Interviewer: The target is an isochorismatase-like domain-containing protein: MTSTTLREISTLPTTPAALSDATVILVDYQNTYTRGVMELDGWEAALDEAATLLARARSEGATVIHVMHDGGEGSPYDLQQDIGRIHERVAPAPGEEVVVKTAPNSFVGTRLGELVDAAGHQDVVVAGFMTHMCVTFTAEGAFLRGNSPTVVAAACATRPLPSVAGPVTAAEQHRAALATIGDLYAVVVGTAAELG

The starting nanobody, numbered sequentially, is: EVQLVESGGGLVQAGGSLRLSCAASGFKYTYLFKYWYRQAPGKEREWVAAIILDIFTDYADSVKGRFTISRDNSKNTVYLQMNSLKPEDTAVYYCNVQRLLGDTDVEEYWGQGTQVTVSS

Folding the sequences together gives this model.
Amino acid sequence: MTSTTLREISTLPTTPAALSDATVILVDYQNTYTRGVMELDGWEAALDEAATLLARARSEGATVIHVMHDGGEGSPYDLQQDIGRIHERVAPAPGEEVVVKTAPNSFVGTRLGELVDAAGHQDVVVAGFMTHMCVTFTAEGAFLRGNSPTVVAAACATRPLPSVAGPVTAAEQHRAALATIGDLYAVVVGTAAELG
Amino acid sequence: EVQLVESGGGLVQAGGSLRLSCAASGFKYTYLFKYWYRQAPGKEREWVAAIILDIFTDYADSVKGRFTISRDNSKNTVYLQMNSLKPEDTAVYYCNVQRLLGDTDVEEYWGQGTQVTVSS
Repeated sequence: MTSTTLREISTLPTTPAALSDATVILVDYQNTYTRGVMELDGWEAALDEAATLLARARSEGATVIHVMHDGGEGSPYDLQQDIGRIHERVAPAPGEEVVVKTAPNSFVGTRLGELVDAAGHQDVVVAGFMTHMCVTFTAEGAFLRGNSPTVVAAACATRPLPSVAGPVTAAEQHRAALATIGDLYAVVVGTAAELG
Repeated sequence: EVQLVESGGGLVQAGGSLRLSCAASGFKYTYLFKYWYRQAPGKEREWVAAIILDIFTDYADSVKGRFTISRDNSKNTVYLQMNSLKPEDTAVYYCNVQRLLGDTDVEEYWGQGTQVTVSS
């Protein structure tokens, strides 16, 4: 038994983005999340799916934008070190923009909005790390801008976190974040194969 | 380019009702911040109603309980249902839509307005 979503109440679209008419935003696929203090549950499977999404995006003419988080010198997000680099599985190609951010919402303080508008598509595809954080807030950012975001669930991952109501497993965090995103901000698909 | 066209204004007796429409064309984006304003002769434009994120509504105290803002995204149209109209509601009514561009910047459009006249 589940409640009616805000998207349903508002009669917002249920059709996912088509890659031939979309901008694909790959969020924070950095080595940060593949080892050490920030290692995510399921990061390898998420990168496999992200690589599939990226290959489809390139072959079908989507505009591809990579986003990476800069946490500064010595942090897990130190862009001067290997730990902060974009993972090789989704390495940027010539002609694909790379946007550096310092907040979870990729549009805050960056030129991402200008790049998305220049690409000319209302639809955006969002995938990345972490499901509950930068993916969620970037999907909200796109939604508030009037874009139509689609999130690819299998290309996202997160980690277990403590809470005042008891600890949350990575699986619980991931599902709850996807439910939050899908309640209002985006169409959520299981895999890249479900994109048009 | 986005264009907004208001309609549904006219002359109505006190106690009557009108439904204003604001039809949008050329929308490339979803403008999630939708408003109605009004301006009476010799007065400053004042906010009347808002629908935010297509869900959350709010109203000026002077119209609360009498006016209802709504929208139909399939028609790219914003509505203002005005009931129990009073002579004080006489004004030109404008629709306004906005989307966020960044931290502090918005992209907004205004309609040209529709006249509402409430006779006693």

Designer: All structures and binding outcomes here are computed estimates, and none has been measured.

Interviewer: The first step swaps leucine 32 to proline in CDR1 and leucine 100 to tryptophan in CDR3. True or false: predicted binding falls below that of the parent, our best design so far.

Designer: False; it improves, and this becomes the parent. Leu100 rested against the target's Leu144, whereas the broad Trp100 ring also reaches Phe107, Val108, Gly141 and Arg145, and its backbone hydrogen-bonds to Leu144. Residue 32 stays on the target's Leu144 and trades Phe143 for Gly146. Covering more hydrophobic surface probably helps, though either swap could contribute.

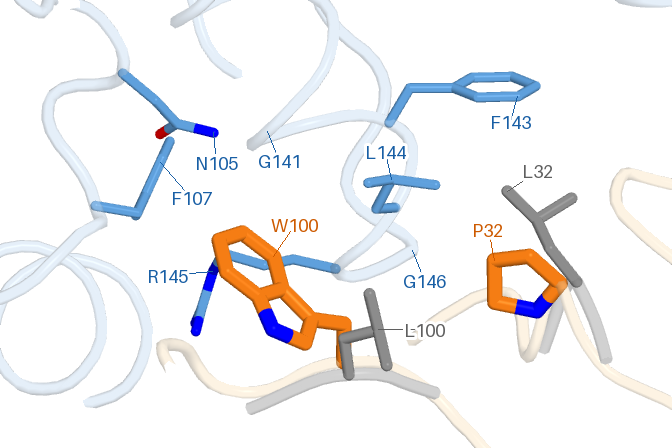
Leucine 100 to tryptophan and leucine 32 to proline near the target's Phe107 and Leu144, with old side chains gray, new ones orange and target residues blue. In every panel, a dashed line is a polar contact in that particular model; only those that persist from model to model count as bonds in the text.

Interviewer: Take tyrosine 29 to phenylalanine in CDR1 and aspartate 54 to glutamate in CDR2. Is that a stronger or weaker binder?

Designer: Weaker, as predicted, so the parent stays. Lacking the hydroxyl, Phe29 only leans on the target's Asp117 where tyrosine made a hydrogen bond. The longer Glu54 reaches the target's Leu12, but Trp100 loses Phe107, Val108 and Gly141, which may matter more.

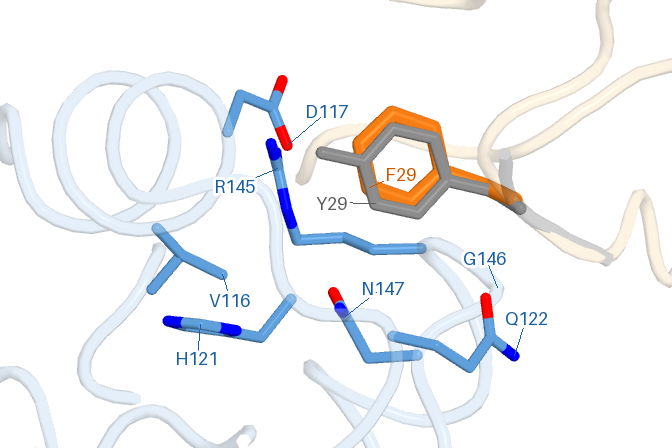
Tyrosine 29 to phenylalanine beside the target's Asp117.

Interviewer: Were the binder to carry threonine 30 to arginine in CDR1 and aspartate 103 to serine in CDR3, how would it fare?

Designer: Likely on par with the parent, which we keep. Arg30 trades a hydrogen bond with the target's Gln122 for bonds to the Phe143 and Asn147 backbones. Ser103 drops the bond to the target's Gly109, and the binder's Lys28 leaves Gly120. Gains and losses seem to cancel.

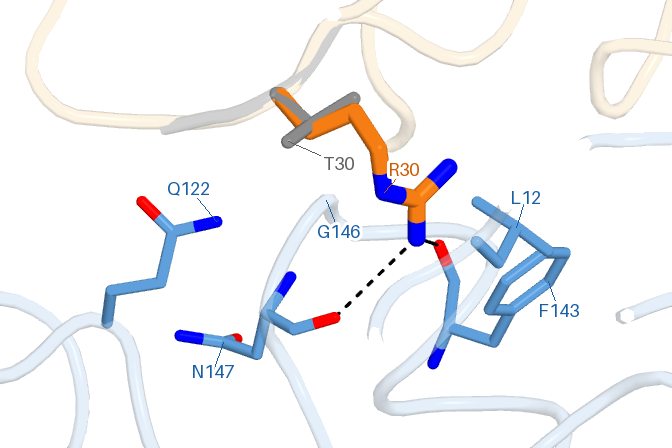
Threonine 30 to arginine near the target's Gln122, Phe143 and Asn147.

Interviewer: True or false: arginine 99 to lysine and leucine 101 to serine, both in CDR3, lower predicted binding.

Designer: True, so neither is kept. Lys99 remains beside the target's positively charged Arg145 but loses the salt bridge to Asp117, plausibly leaving repulsion with less to offset it. Ser101 no longer makes the backbone hydrogen bond to that same arginine.

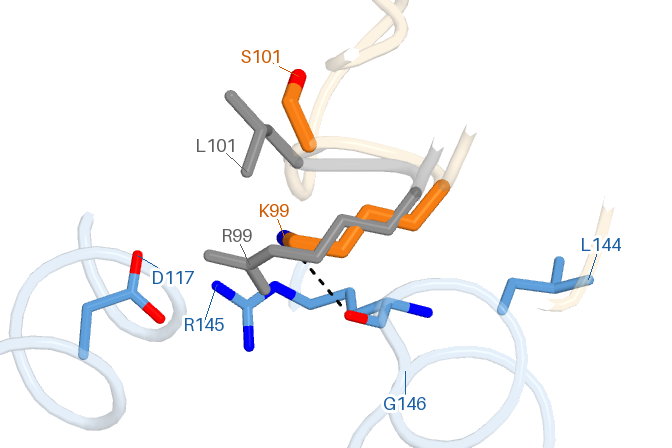
Arginine 99 to lysine and leucine 101 to serine near the target's Asp117 and Arg145.

Interviewer: Stronger or weaker with aspartate 54 to asparagine and aspartate 103 to alanine?

Designer: Weaker in the prediction, and we discard it. Each swap removes a negative charge. Residue 54 still just grazes the target's Ser10 and Leu12, while Ala103 has no side-chain oxygen to bond with Gly109. The binder's Thr30 and Pro32 also stop packing against the target's Gly146, and Trp100 leaves Phe107.

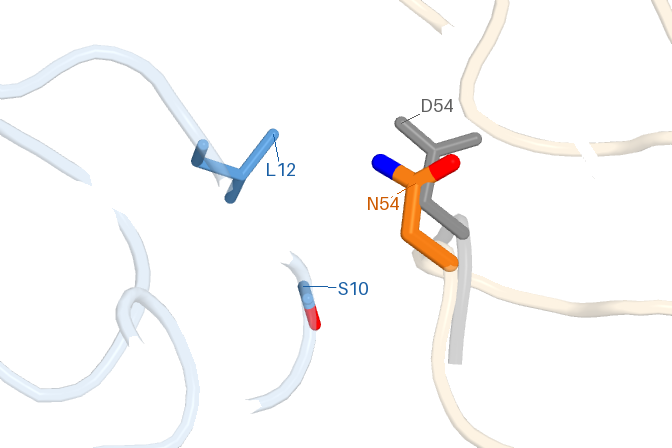
Aspartate 54 to asparagine beside the target's Ser10 and Leu12.

Interviewer: How would threonine 30 to asparagine and tyrosine 31 to phenylalanine fare in CDR1?

Designer: Likely better, giving a new parent. Asn30 keeps the backbone hydrogen bond and packing with the target's Gly146 but loses the bond to Gln122. Neither ring at 31 steadily touches the target, and the binder's Tyr29 loses its bond to Asp117. The contacts don't explain this gain.

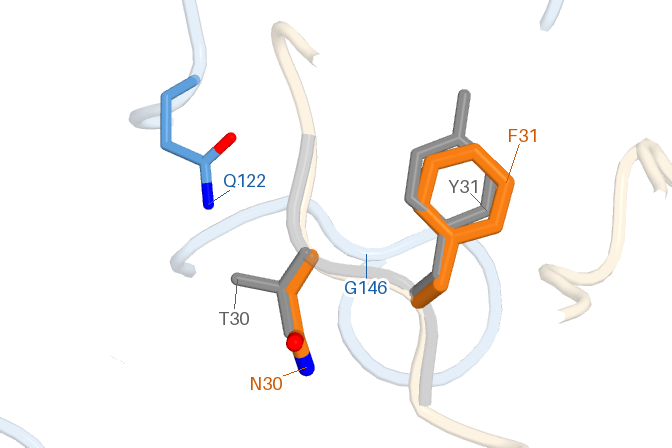
Threonine 30 to asparagine and tyrosine 31 to phenylalanine, with the target's Gln122 and Gly146.

Interviewer: True or false: with asparagine 30 to valine and aspartate 54 to glycine, the binder is expected to bind less well.

Designer: True, so the parent stands. Val30 loses the backbone bond and snug fit at the target's Gly146, which threonine, arginine and asparagine all made. A wholly nonpolar side chain may suit this spot poorly. Gly54 only brushes the target's Ser10, though it could also loosen CDR2.

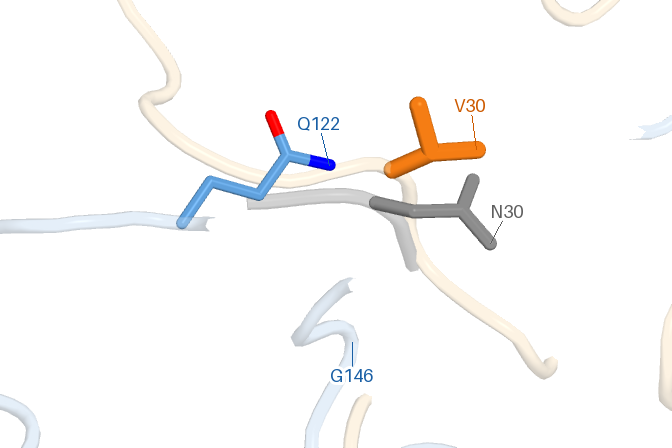
Asparagine 30 to valine beside the target's Gln122 and Gly146.

Interviewer: Is a variant with proline 32 to arginine and arginine 99 to lysine stronger or weaker?

Designer: Predicted weaker, and set aside. Arg32 adds hydrogen bonds to the target's Phe143 and Asn147 backbones, and Lys99 keeps the Asp117 salt bridge this time. But Lys99 and Leu101 lose their bonds to the target's Arg145, and Trp100 its bond to Leu144. The new bonds apparently cannot make up for a loosened CDR3.

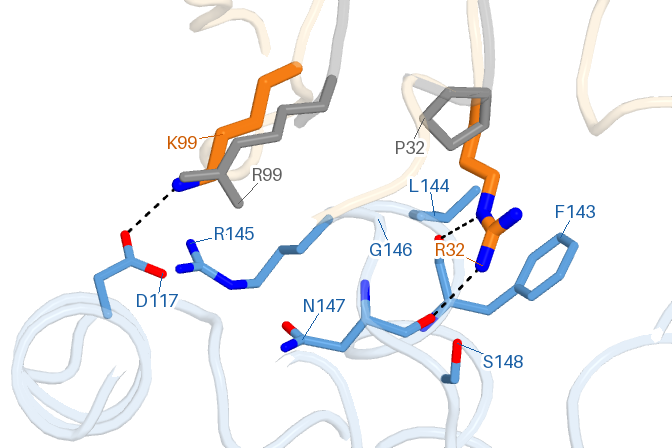
Proline 32 to arginine and arginine 99 to lysine around the target's Asp117, Phe143 and Arg145.

Interviewer: What would proline 32 to leucine with aspartate 54 to glutamine do?

Designer: Likely bind far worse, so both are dropped. Pro32 sat against the target's Leu144 and Gly146, with Asp54 at the rim, but this variant has no reliable modelled placement. Proline's rigidity may help shape CDR1, although the starting design docked with leucine there, so I can't blame that swap alone.

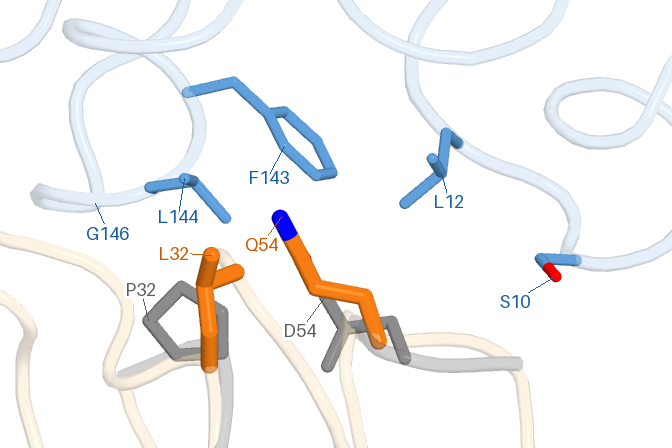
Proline 32 to leucine and aspartate 54 to glutamine, with the target's Ser10, Leu12, Leu144 and Gly146.

Interviewer: True or false: phenylalanine 33 to aspartate in CDR1, with aspartate 103 to serine, reduces predicted binding.

Designer: True, by a wide margin, and the parent stays. No trustworthy complex emerges. Phe33 lay lightly against the target's Leu144, and Asp103 bonded to Gly109. Since Ser103 was tolerated alongside Arg30, I suspect the new charge beside the target's hydrophobic leucine.

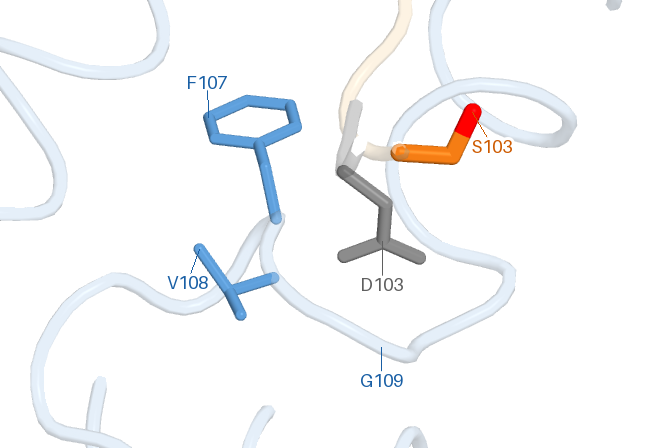
Aspartate 103 to serine near the target's Val108 and Gly109.

Interviewer: Stronger or weaker with tyrosine 29 to glutamine and glycine 102 to proline in CDR3?

Designer: Much weaker, by prediction, so we reject it. Gln29 bonds to the target's Asp117 but gives up the ring's packing on Gln122 and Gly146. Where glycine barely met the target's Phe107, Pro102 presses on it and Val108, while Trp100 loses both, plus Gly141. The rigid proline may be displacing the tryptophan.

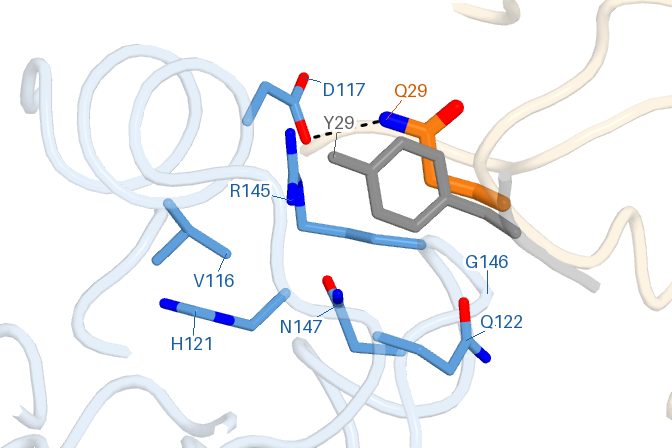
Tyrosine 29 to glutamine among the target's Asp117, Gln122 and Gly146.

Interviewer: Were it to carry phenylalanine 56 to leucine in CDR2 and glycine 102 to arginine, how would it do?

Designer: Likely far worse, so neither survives. Phe56 and Gly102 only skimmed the target's Leu6 and Phe107, respectively, yet the variant cannot be placed with confidence. Both replacements of Gly102 accompany steep drops, hinting that the loop needs glycine's small size or flexibility, though neither came alone.

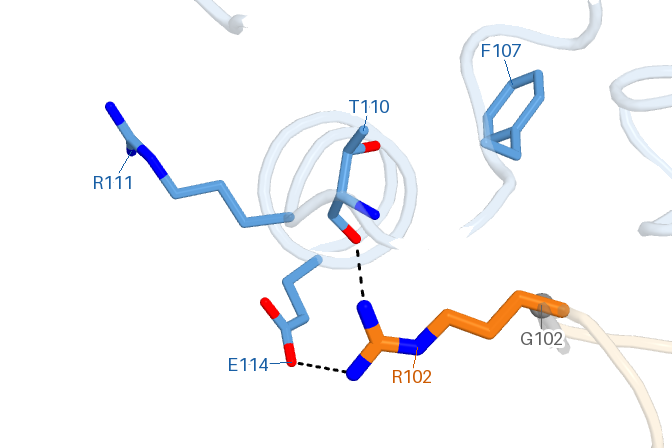
Glycine 102 to arginine near the target's Phe107, Arg111 and Glu114.

Interviewer: True or false: lysine 28 to histidine and phenylalanine 33 to tryptophan, both in CDR1, leave a poorer predicted binder.

Designer: False; it is better and becomes the parent. Lys28 hardly reached the target's Gln122, whereas the compact His28 ring settles against Asp117, Gly120 and His121. The larger Trp33 turns a glancing touch on the target's Leu144 into real packing, and Trp100 picks up Asn105. Both new rings plausibly contribute.

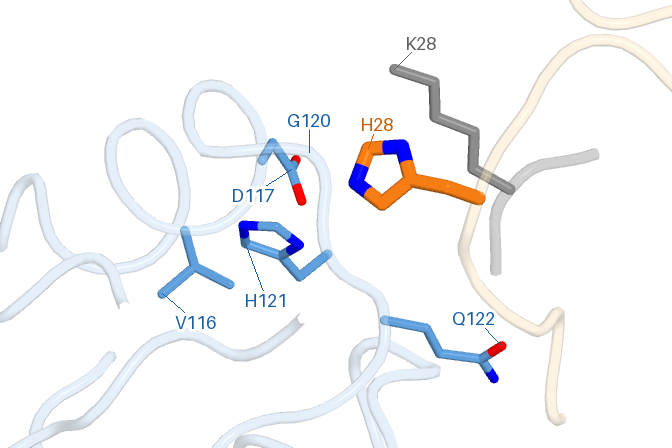
Lysine 28 to histidine beside the target's Asp117, Gly120 and His121.

Interviewer: Stronger or weaker with isoleucine 55 to alanine in CDR2 and threonine 104 to aspartate in CDR3?

Designer: Predicted stronger, and both carry forward. Ala55 gives up isoleucine's packing on the target's Leu6, Ile9 and Ser10, while the binder's Phe56 now settles on Leu6, perhaps because it has room. Residue 104 makes no lasting contact before or after. With some packing lost elsewhere too, the contacts explain little.

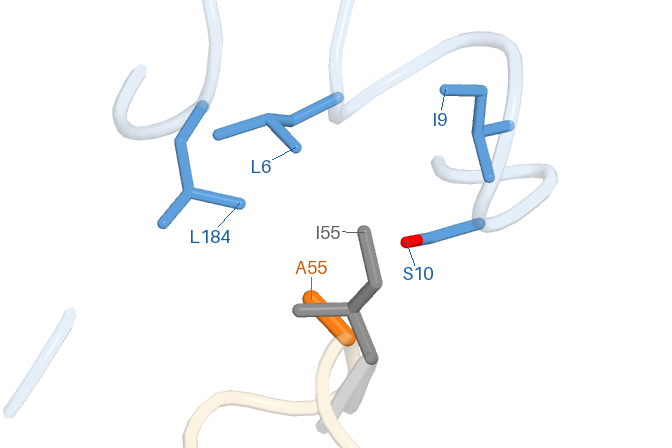
Isoleucine 55 to alanine near the target's Leu6, Ile9 and Ser10.

Interviewer: How would leucine 53 to tyrosine in CDR2 and leucine 101 to isoleucine fare?

Designer: Likely worse, so we keep the parent. Tyr53 extends from the target's Phe143 to Leu144 and Leu184, and Ile101 retains the backbone bond to Arg145. Those contacts don't account for the drop, though burying a hydroxyl or branching next to the backbone could carry a cost.

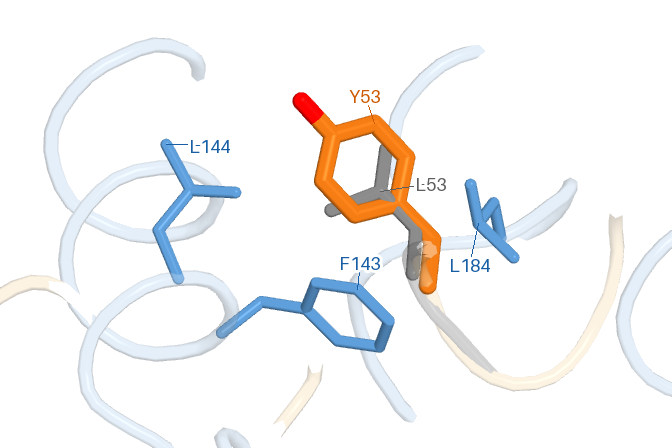
Leucine 53 to tyrosine near the target's Phe143, Leu144 and Leu184.

Interviewer: True or false: histidine 28 to lysine with aspartate 54 to asparagine weakens predicted binding.

Designer: True, so both are discarded. His28 hydrogen-bonded to the target's Asp117 and Gln122 backbones and nestled against Gly120 and His121, while the flexible Lys28 offers just a bond to Gly120. That supports histidine, although Asn54, still barely in contact, also appeared in an earlier weaker variant.

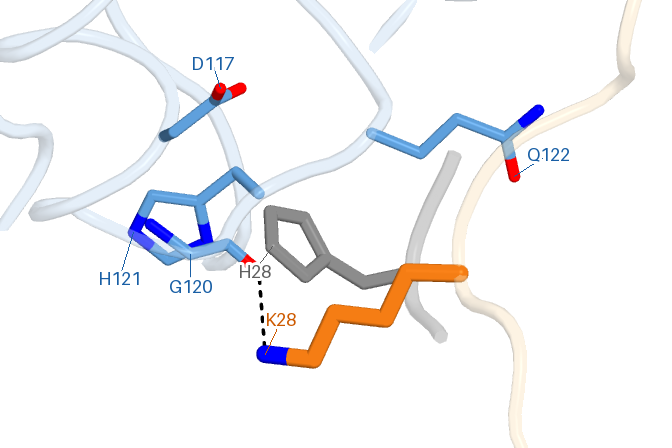
Histidine 28 to lysine beside the target's Asp117, Gly120, His121 and Gln122.

Interviewer: Stronger or weaker with leucine 53 to alanine and arginine 99 to glycine?

Designer: Far weaker in the prediction, with no dependable docking, so the parent remains. Alanine lacks the bulk Leu53 laid on the target's Phe143, and glycine removes the side chain that paired with Asp117 and bonded to Arg145. Either loss could be responsible.

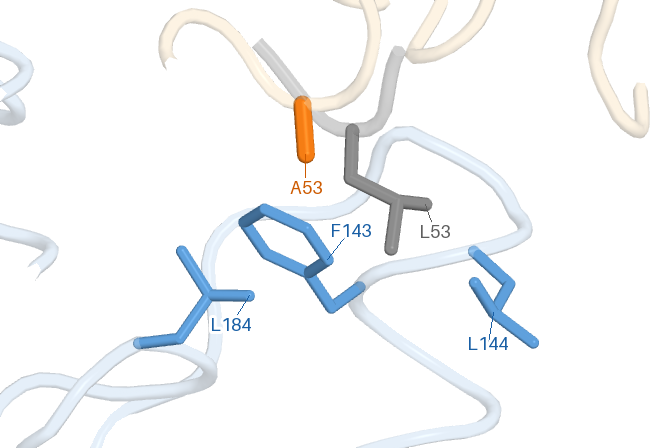
Leucine 53 to alanine, overlaid on the parent's pose, near the target's Phe143.

Interviewer: And were the binder to carry aspartate 54 to glycine and leucine 101 to valine?

Designer: It would likely fare far worse, so we leave both out. Gly54 gains a backbone bond to the target's Ser10, and Val101 keeps the one to Arg145. In CDR1, His28 slips off the target's His121 and Asn30 packs less on Gly146. That seems too little for such a fall, so altered loop shape may be involved.

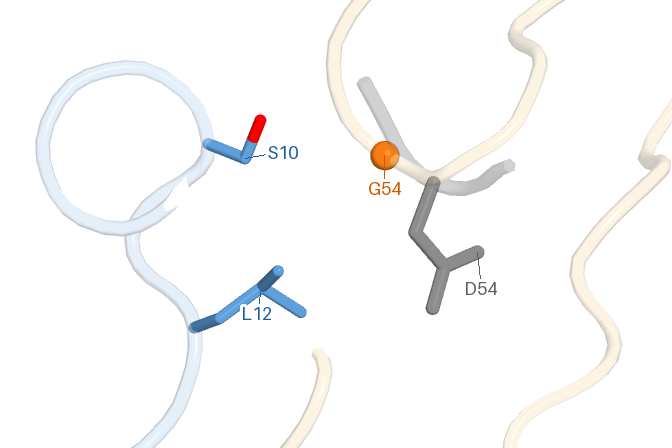
Aspartate 54 to glycine beside the target's Ser10 and Leu12.

Interviewer: Which design comes out best overall?

Designer: The one carrying His28, Asn30, Phe31, Pro32, Trp33, Ala55, Trp100 and Asp104. It has a confidently modelled interface and is predicted to bind far better than the start: EVQLVESGGGLVQAGGSLRLSCAASGFHYNFPWKYWYRQAPGKEREWVAAIILDAFTDYADSVKGRFTISRDNSKNTVYLQMNSLKPEDTAVYYCNVQRWLGDDDVEEYWGQGTQVTVSS

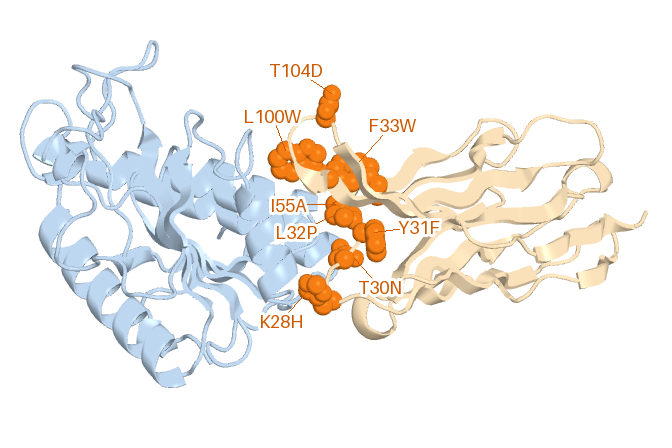
The final complex, with the target pale blue, the binder pale orange and side chains that differ from the start as orange spheres.

Interviewer: What does this target want from a binder?

Designer: The predictions favor covering the target's helix around Phe143 and Leu144 with hydrophobic side chains: tryptophans at binder positions 33 and 100, proline at 32 and leucine at 53. Around that core, they favor Arg99 pairing with the target's Asp117, His28 against Gly120 and His121, and a polar residue at 30 whose backbone meets Gly146. Further hydrogen bonds run from the binder's Leu101, Asp103 and framework Arg71 to the target's Arg145, Gly109 and Ser10, respectively, while a small residue at 55 may let Phe56 reach Leu6.

They disfavor a negative charge at binder position 33 and replacing Tyr29, Asp54, Arg99, Leu101 or Gly102, even though Asp54 and Gly102 scarcely touch the target. Because swaps always come in pairs, each of these preferences remains an inference.